Client: The target is bacterial ribosomal silencing factor RsfS: MLAKRAAQIADGKKGEEVLLLDLRKLSSVTDFFVICGSKSLIGVRAIAEAIQMQLKQEGMVPNHIEGMEAGTWVLADYGDVVVHVFLEHVRKYYDLESLWGDAPRKSFRPRTRKSTEAHGKKRKVKGEE

The starting minibinder is: MNEPFKPLVDLFKSAAKRGRASEKIVQILLEIFEKLAEKRGSESPEIKELYKEIQKIMEEAKQ

Co-folded model of the target and the binder:
Amino acid sequence: MLAKRAAQIADGKKGEEVLLLDLRKLSSVTDFFVICGSKSLIGVRAIAEAIQMQLKQEGMVPNHIEGMEAGTWVLADYGDVVVHVFLEHVRKYYDLESLWGDAPRKSFRPRTRKSTEAHGKKRKVKGEE
Amino acid sequence: MNEPFKPLVDLFKSAAKRGRASEKIVQILLEIFEKLAEKRGSESPEIKELYKEIQKIMEEAKQ
């Protein structure tokens, strides 16, 4: 539940490539990683802060958070769930999801409203303004 | 310091300064380091240098 909520909050706060890894059969330290990224330090902090504040409103607080000041890799320990918010190039360098390549996983895709999905047409806007 | 590893080293430093309060985060970081070393080769110069840096951080935290 917490892992899914953290992922939903990250996705709603424009977290990039939000991913949930199931480590229950692979790690003795925690059950899930929630991984997402942002292209900017400000974006990383904003996502991490949104997760923290919204989960707190739902009665869930972390044991500890590390890396918020630097904003390159924020790690929030919620016990059975660990949330990782990465600056984009740091995420690509460490590539945590490949380190546990055999972990079951769920991606949260960039949102597209279902009611607006079919309205996009192949129309190029050129020289109209 | 090696620029690509600075984020991981900084997390170790920050967590180690909290002592027992951050023990789980240290365990998570150690597990990540183990996986990283396994994938990239524990004998590579970069991994050896990272390991030395982590050991230094952990030893200083014991004091």

Consultant: All structures and outcomes here are computed predictions, not experimental measurements.

Client: How does a candidate with the binder mutations I25→N + K35→Y fare?

Consultant: Both sit on helix 2, I25 against target H64, E66, L75 and D77, and K35 against target L99 and W100. The candidate ranks far worse. Tyrosine keeps both of lysine's partners, whereas asparagine keeps only E66, with a hydrogen bond. Lost hydrophobic packing at 25 is the likelier cause, though neither mutation is isolated.

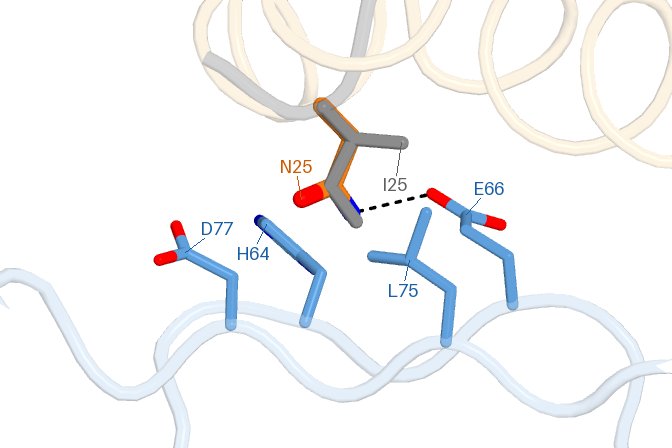
I25→N, with the old side chain gray, the new one orange, and target H64, E66, L75 and D77 blue. Here and below, any dashes link polar atoms that lie close in one sampled model; the discussion ignores those that don't recur across predictions.

Client: What about R18→L + R40→M?

Consultant: R18, on helix 1, forms a salt bridge with target E66, while R40, on helix 2, packs and hydrogen-bonds with target Y93. The ranking hardly moves, so the template stays. Leucine rests on target H64 and methionine finds no lasting partner, suggesting that neither arginine is essential.

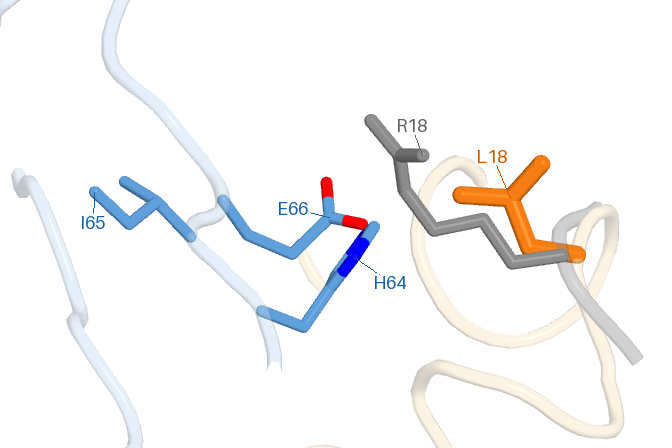
R18→L beside target H64, I65 and E66.

Client: And L8→V + S22→R?

Consultant: L8, on helix 1, lies against target W73 and Y94, and S22, on helix 2, hydrogen-bonds to target E66. This comes out behind in the prediction. Valine keeps the same partners, while arginine reaches target H64 and takes over the E66 salt bridge from binder R18. Valine may fill its space less well, or the arginines may compete.

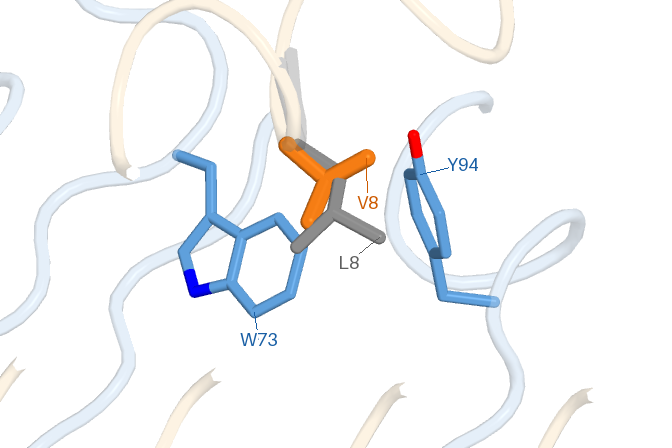
L8→V beside target W73 and Y94.

Client: What happens with I28→M + E31→R?

Consultant: On helix 2, I28 touches target F33 and V82, while E31 hydrogen-bonds to target S27 and touches W100. The result is a poorer predicted binder. Methionine adds target V29 and L75, but arginine loses S27 and only grazes W100. Crowding at 28 or the missing hydrogen bond could be responsible.

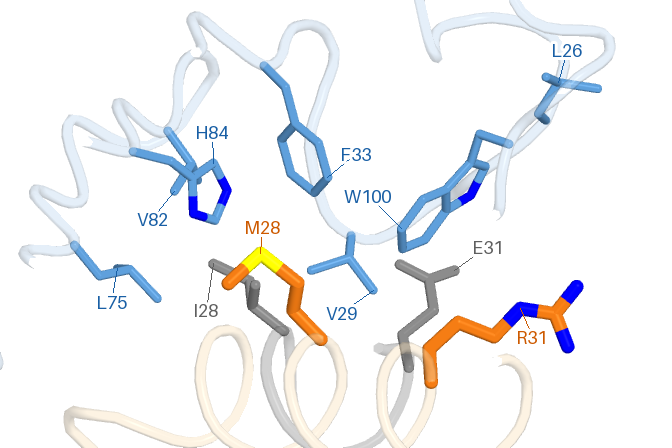
I28→M + E31→R among target L26, V29, F33, L75, V82, H84 and W100.

Client: What does K35→R do?

Consultant: The lysine lies on target L99 and W100. This candidate ranks about level and is not kept. Arginine adds a hydrogen bond to the target's L99 backbone and a salt bridge with its D102, perhaps too exposed to water to count for much.

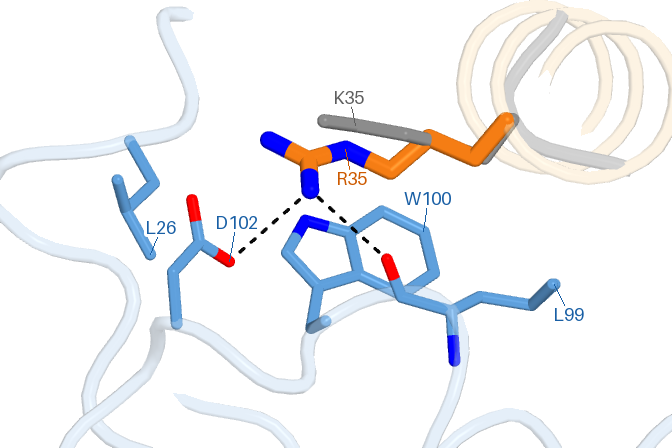
K35→R near target L26, L99, W100 and D102.

Client: How about L8→F + I28→V?

Consultant: L8 meets target W73 and Y94, and I28 meets target F33 and V82. The pair comes out ahead in the prediction and becomes the template. Phenylalanine keeps both aromatic partners, valine keeps just F33, and binder L29 now reaches W73. A ring may suit that aromatic patch while a smaller residue at 28 lets the helices settle, but their contributions cannot be separated.

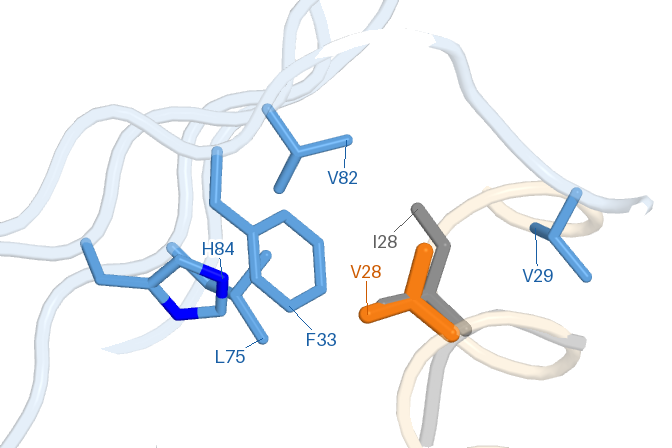
I28→V among target V29, F33, L75, V82 and H84.

Client: And A21→S?

Consultant: A21, on helix 2, only brushes target N63 and H64. The prediction is essentially unchanged, and alanine stays. Serine makes the same faint contact, so its hydroxyl apparently has little to do.

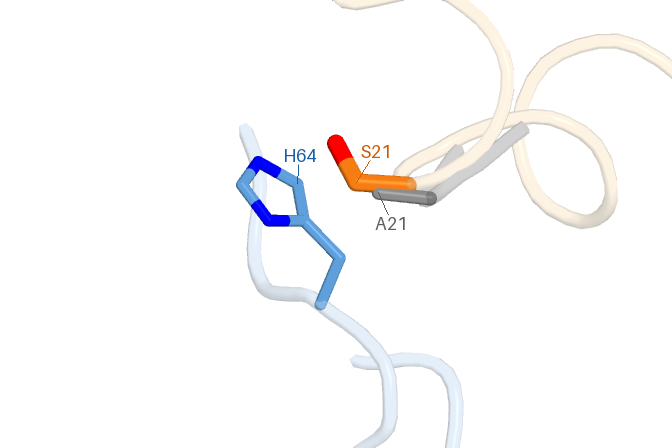
A21→S beside target H64.

Client: Where does P4→A + V28→L land?

Consultant: P4, on helix 1, touches target Y93 and hydrogen-bonds through its backbone to Y94. V28 touches target F33. This ranks worse than the template. Alanine preserves proline's contacts, while leucine spreads onto target V29, L75 and V82, and binder L29 loses target W73. Extra bulk at 28 may disturb its neighbours, though losing proline's rigidity could also matter.

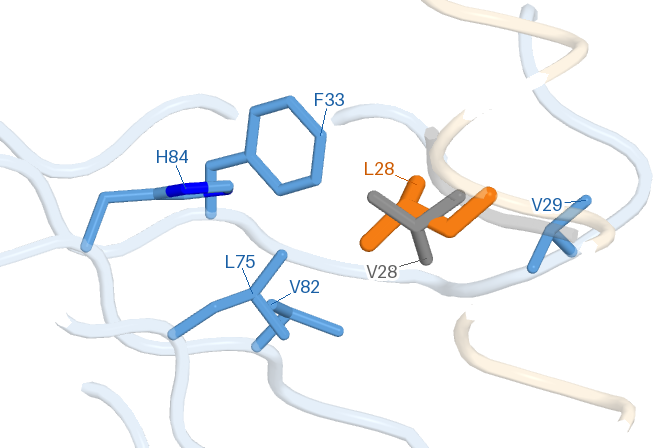
V28→L among target V29, F33, L75, V82 and H84.

Client: What about L29→N?

Consultant: This helix 2 leucine rests against target W73 and L75. The candidate is a much poorer predicted binder. Asparagine scarcely reaches L75, and binder L11 also loses W73. A short polar side chain probably leaves this hydrophobic patch badly covered.

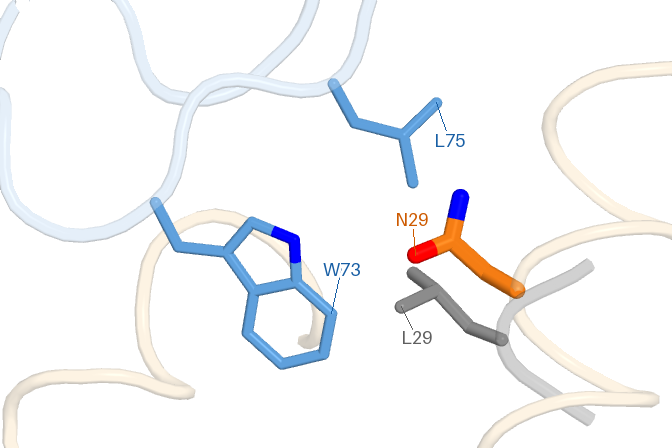
L29→N facing target W73 and L75.

Client: And R18→E + L29→V?

Consultant: In this template R18 leans on target H64, and L29 on target W73 and L75. The candidate comes out behind. Glutamate only skims target H64 and E66, and valine only skims L75. Valine may be too short, and glutamate may be repelled by E66.

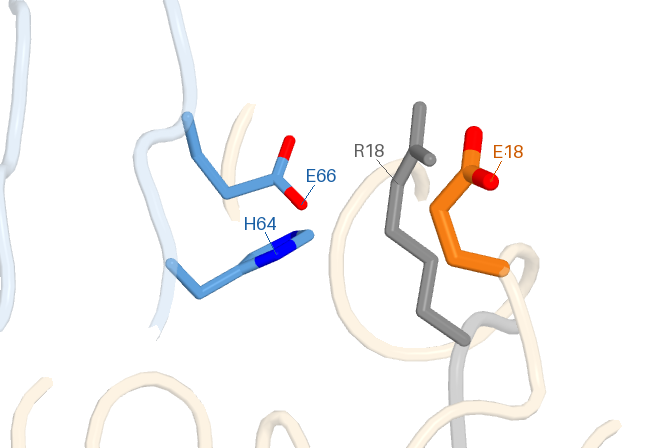
R18→E near target H64 and E66.

Client: How does L29→K compare?

Consultant: Again the leucine starts against target W73 and L75. This ranks far worse. Lysine touches both, so the contacts alone do not explain the drop. The likely cost is burying a charge among hydrophobic groups.

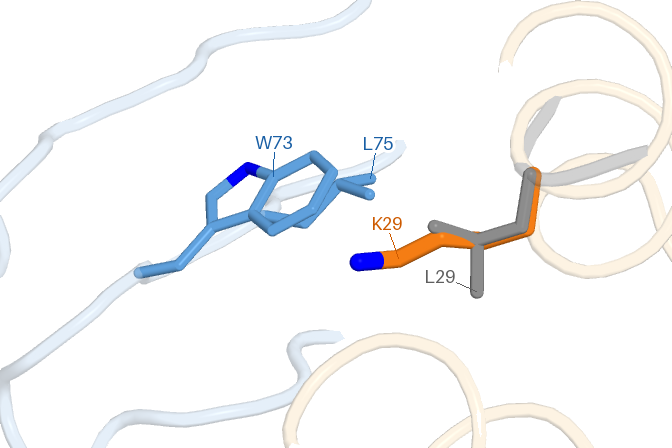
L29→K facing target W73 and L75.

Client: What comes of P4→R?

Consultant: Proline contacts target Y93, with a backbone hydrogen bond to Y94. The two designs rank about equally, so proline remains. Arginine reproduces both interactions, which suggests they depend little on the side chain's identity.

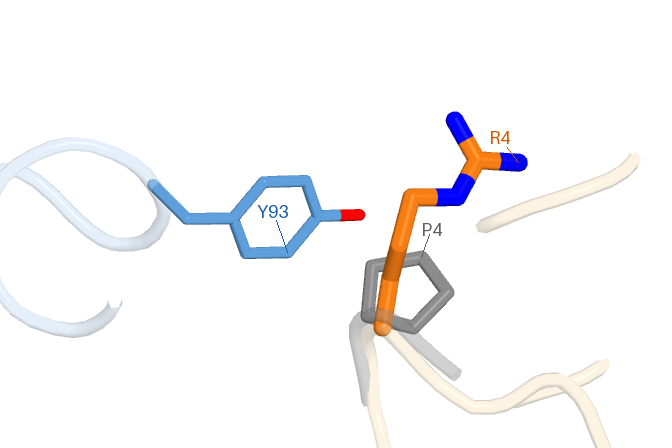
P4→R beside target Y93.

Client: And S22→G + K35→R?

Consultant: S22 now sits against target H64, and K35 against target L99 and W100. This is a better predicted binder and the new template. Glycine nearly lets go of H64, arginine again bonds to the target's L99 backbone and D102, and binder A15 gains a backbone hydrogen bond to target E66. K35→R alone is neutral on the earlier template, so glycine may help by allowing a closer approach, or the gain may need the combination.

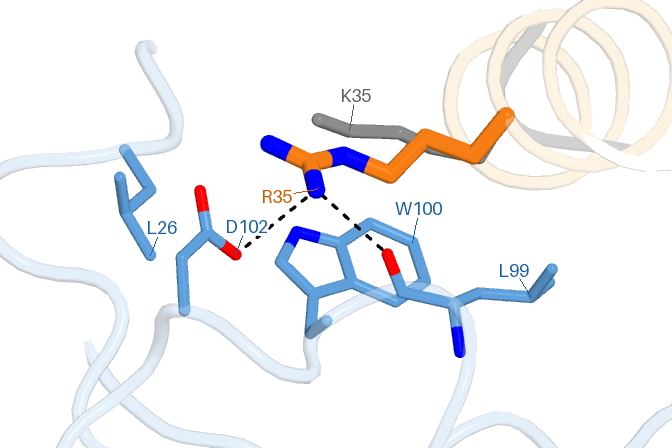
K35→R with target L26, L99, W100 and D102.

Client: What about P7→I?

Consultant: P7, on helix 1, touches target V90. The candidate ranks better and becomes the template. Isoleucine lies against target T72 and W73, while binder N2 and E3 gain hydrogen bonds to target Y93 and H89, respectively. It plausibly extends the hydrophobic cluster, and removing proline may let the start of the helix adjust.

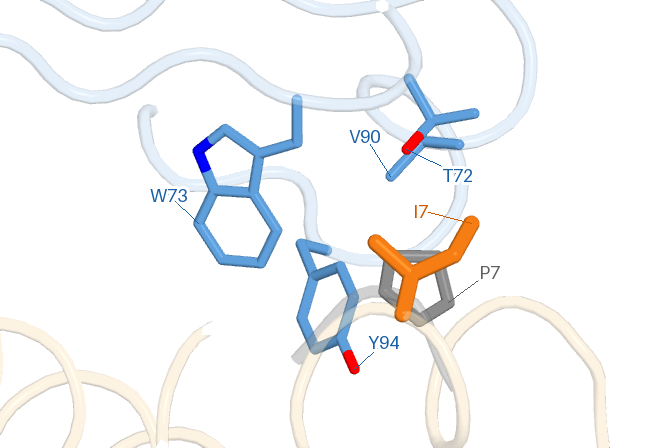
P7→I among target T72, W73, V90 and Y94.

Client: How does R18→N do?

Consultant: The arginine rests on target H64. There is no real change in rank, and the template stands. Asparagine touches the same histidine, so length and positive charge seem dispensable here.

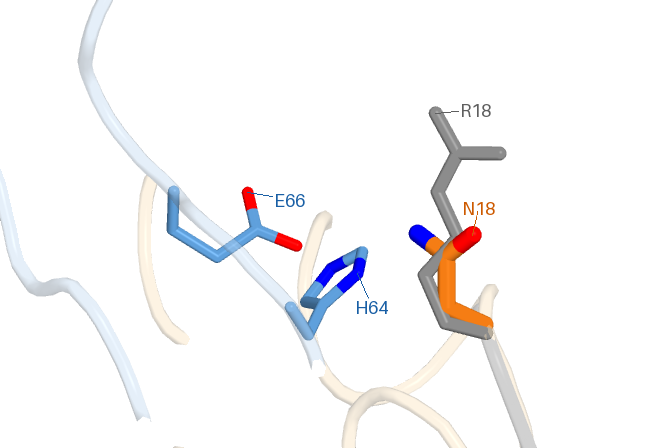
R18→N near target H64 and E66.

Client: And F12→L + R18→S?

Consultant: F12, on helix 1, has no stable contact with the target, and R18 touches target H64. This comes out roughly even and is not adopted. Leucine also stays off the target, while serine hydrogen-bonds to H64, probably trading one modest contact for another.

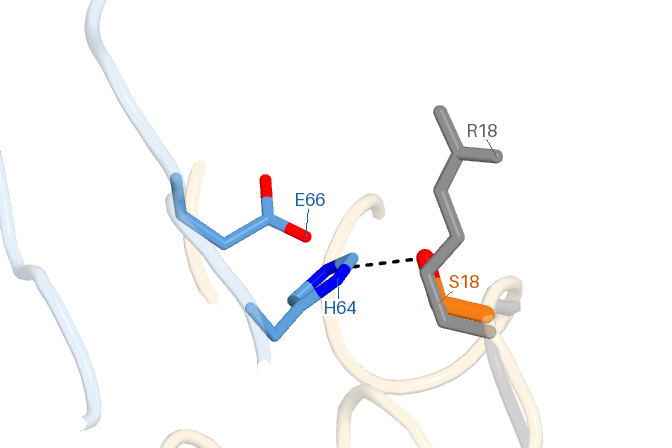
R18→S near target H64 and E66.

Client: What happens with E3→M + L29→E?

Consultant: E3, on helix 1, hydrogen-bonds to target H89, and L29 presses on target W73. The candidate falls far behind in the prediction. Methionine loses H89, and the new glutamate touches target L75 instead of W73. A buried charge at 29 is the likelier culprit, given the other mutations there, though the lost hydrogen bond may contribute.

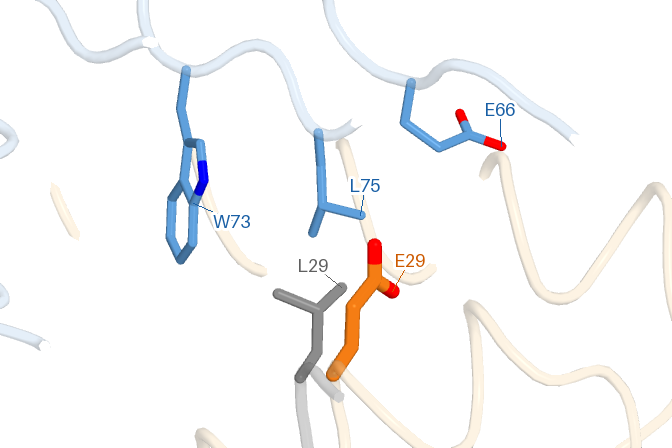
L29→E near target E66, W73 and L75.

Client: Which design is best overall?

Consultant: The template carrying P7→I + L8→F + S22→G + I28→V + K35→R ranks far better than the start, and its interface is predicted with confidence. Its sequence is: MNEPFKIFVDLFKSAAKRGRAGEKIVQVLLEIFERLAEKRGSESPEIKELYKEIQKIMEEAKQ

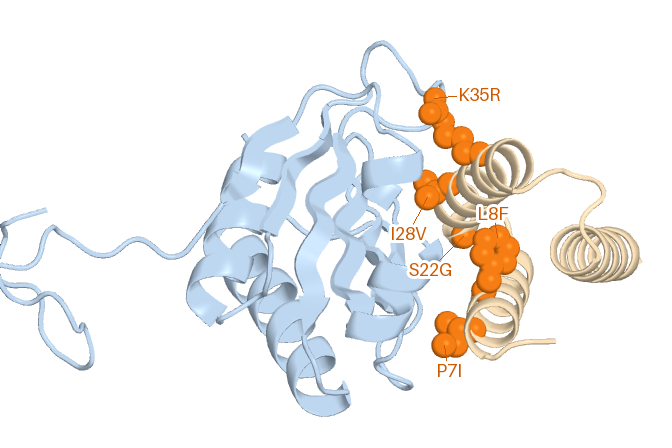
The final complex, with the target pale blue, the binder pale orange and the side chains that differ from the start as orange spheres.

Client: So what does this target want from a binder?

Consultant: The predictions favor hydrophobic cover over target W73, L75 and Y94. Leucine at binder position 29 has the clearest support, since every polar, charged or shorter replacement tried ranks worse. Isoleucine at 7 helps on its own. Paired mutations point, less firmly, to isoleucine at 25, phenylalanine at 8 and a compact valine at 28 rather than leucine or methionine.

Around that core, the favored design combines glycine at 22 with arginine at 35 and keeps E31 bonded to target S27. Binder positions 4, 12, 18, 21 and 40 tolerate some change, though an acid at 18, near target E66, is suspect. Above all, the predictions argue against charge or polarity in the core, and against assuming that extra contacts make a better design.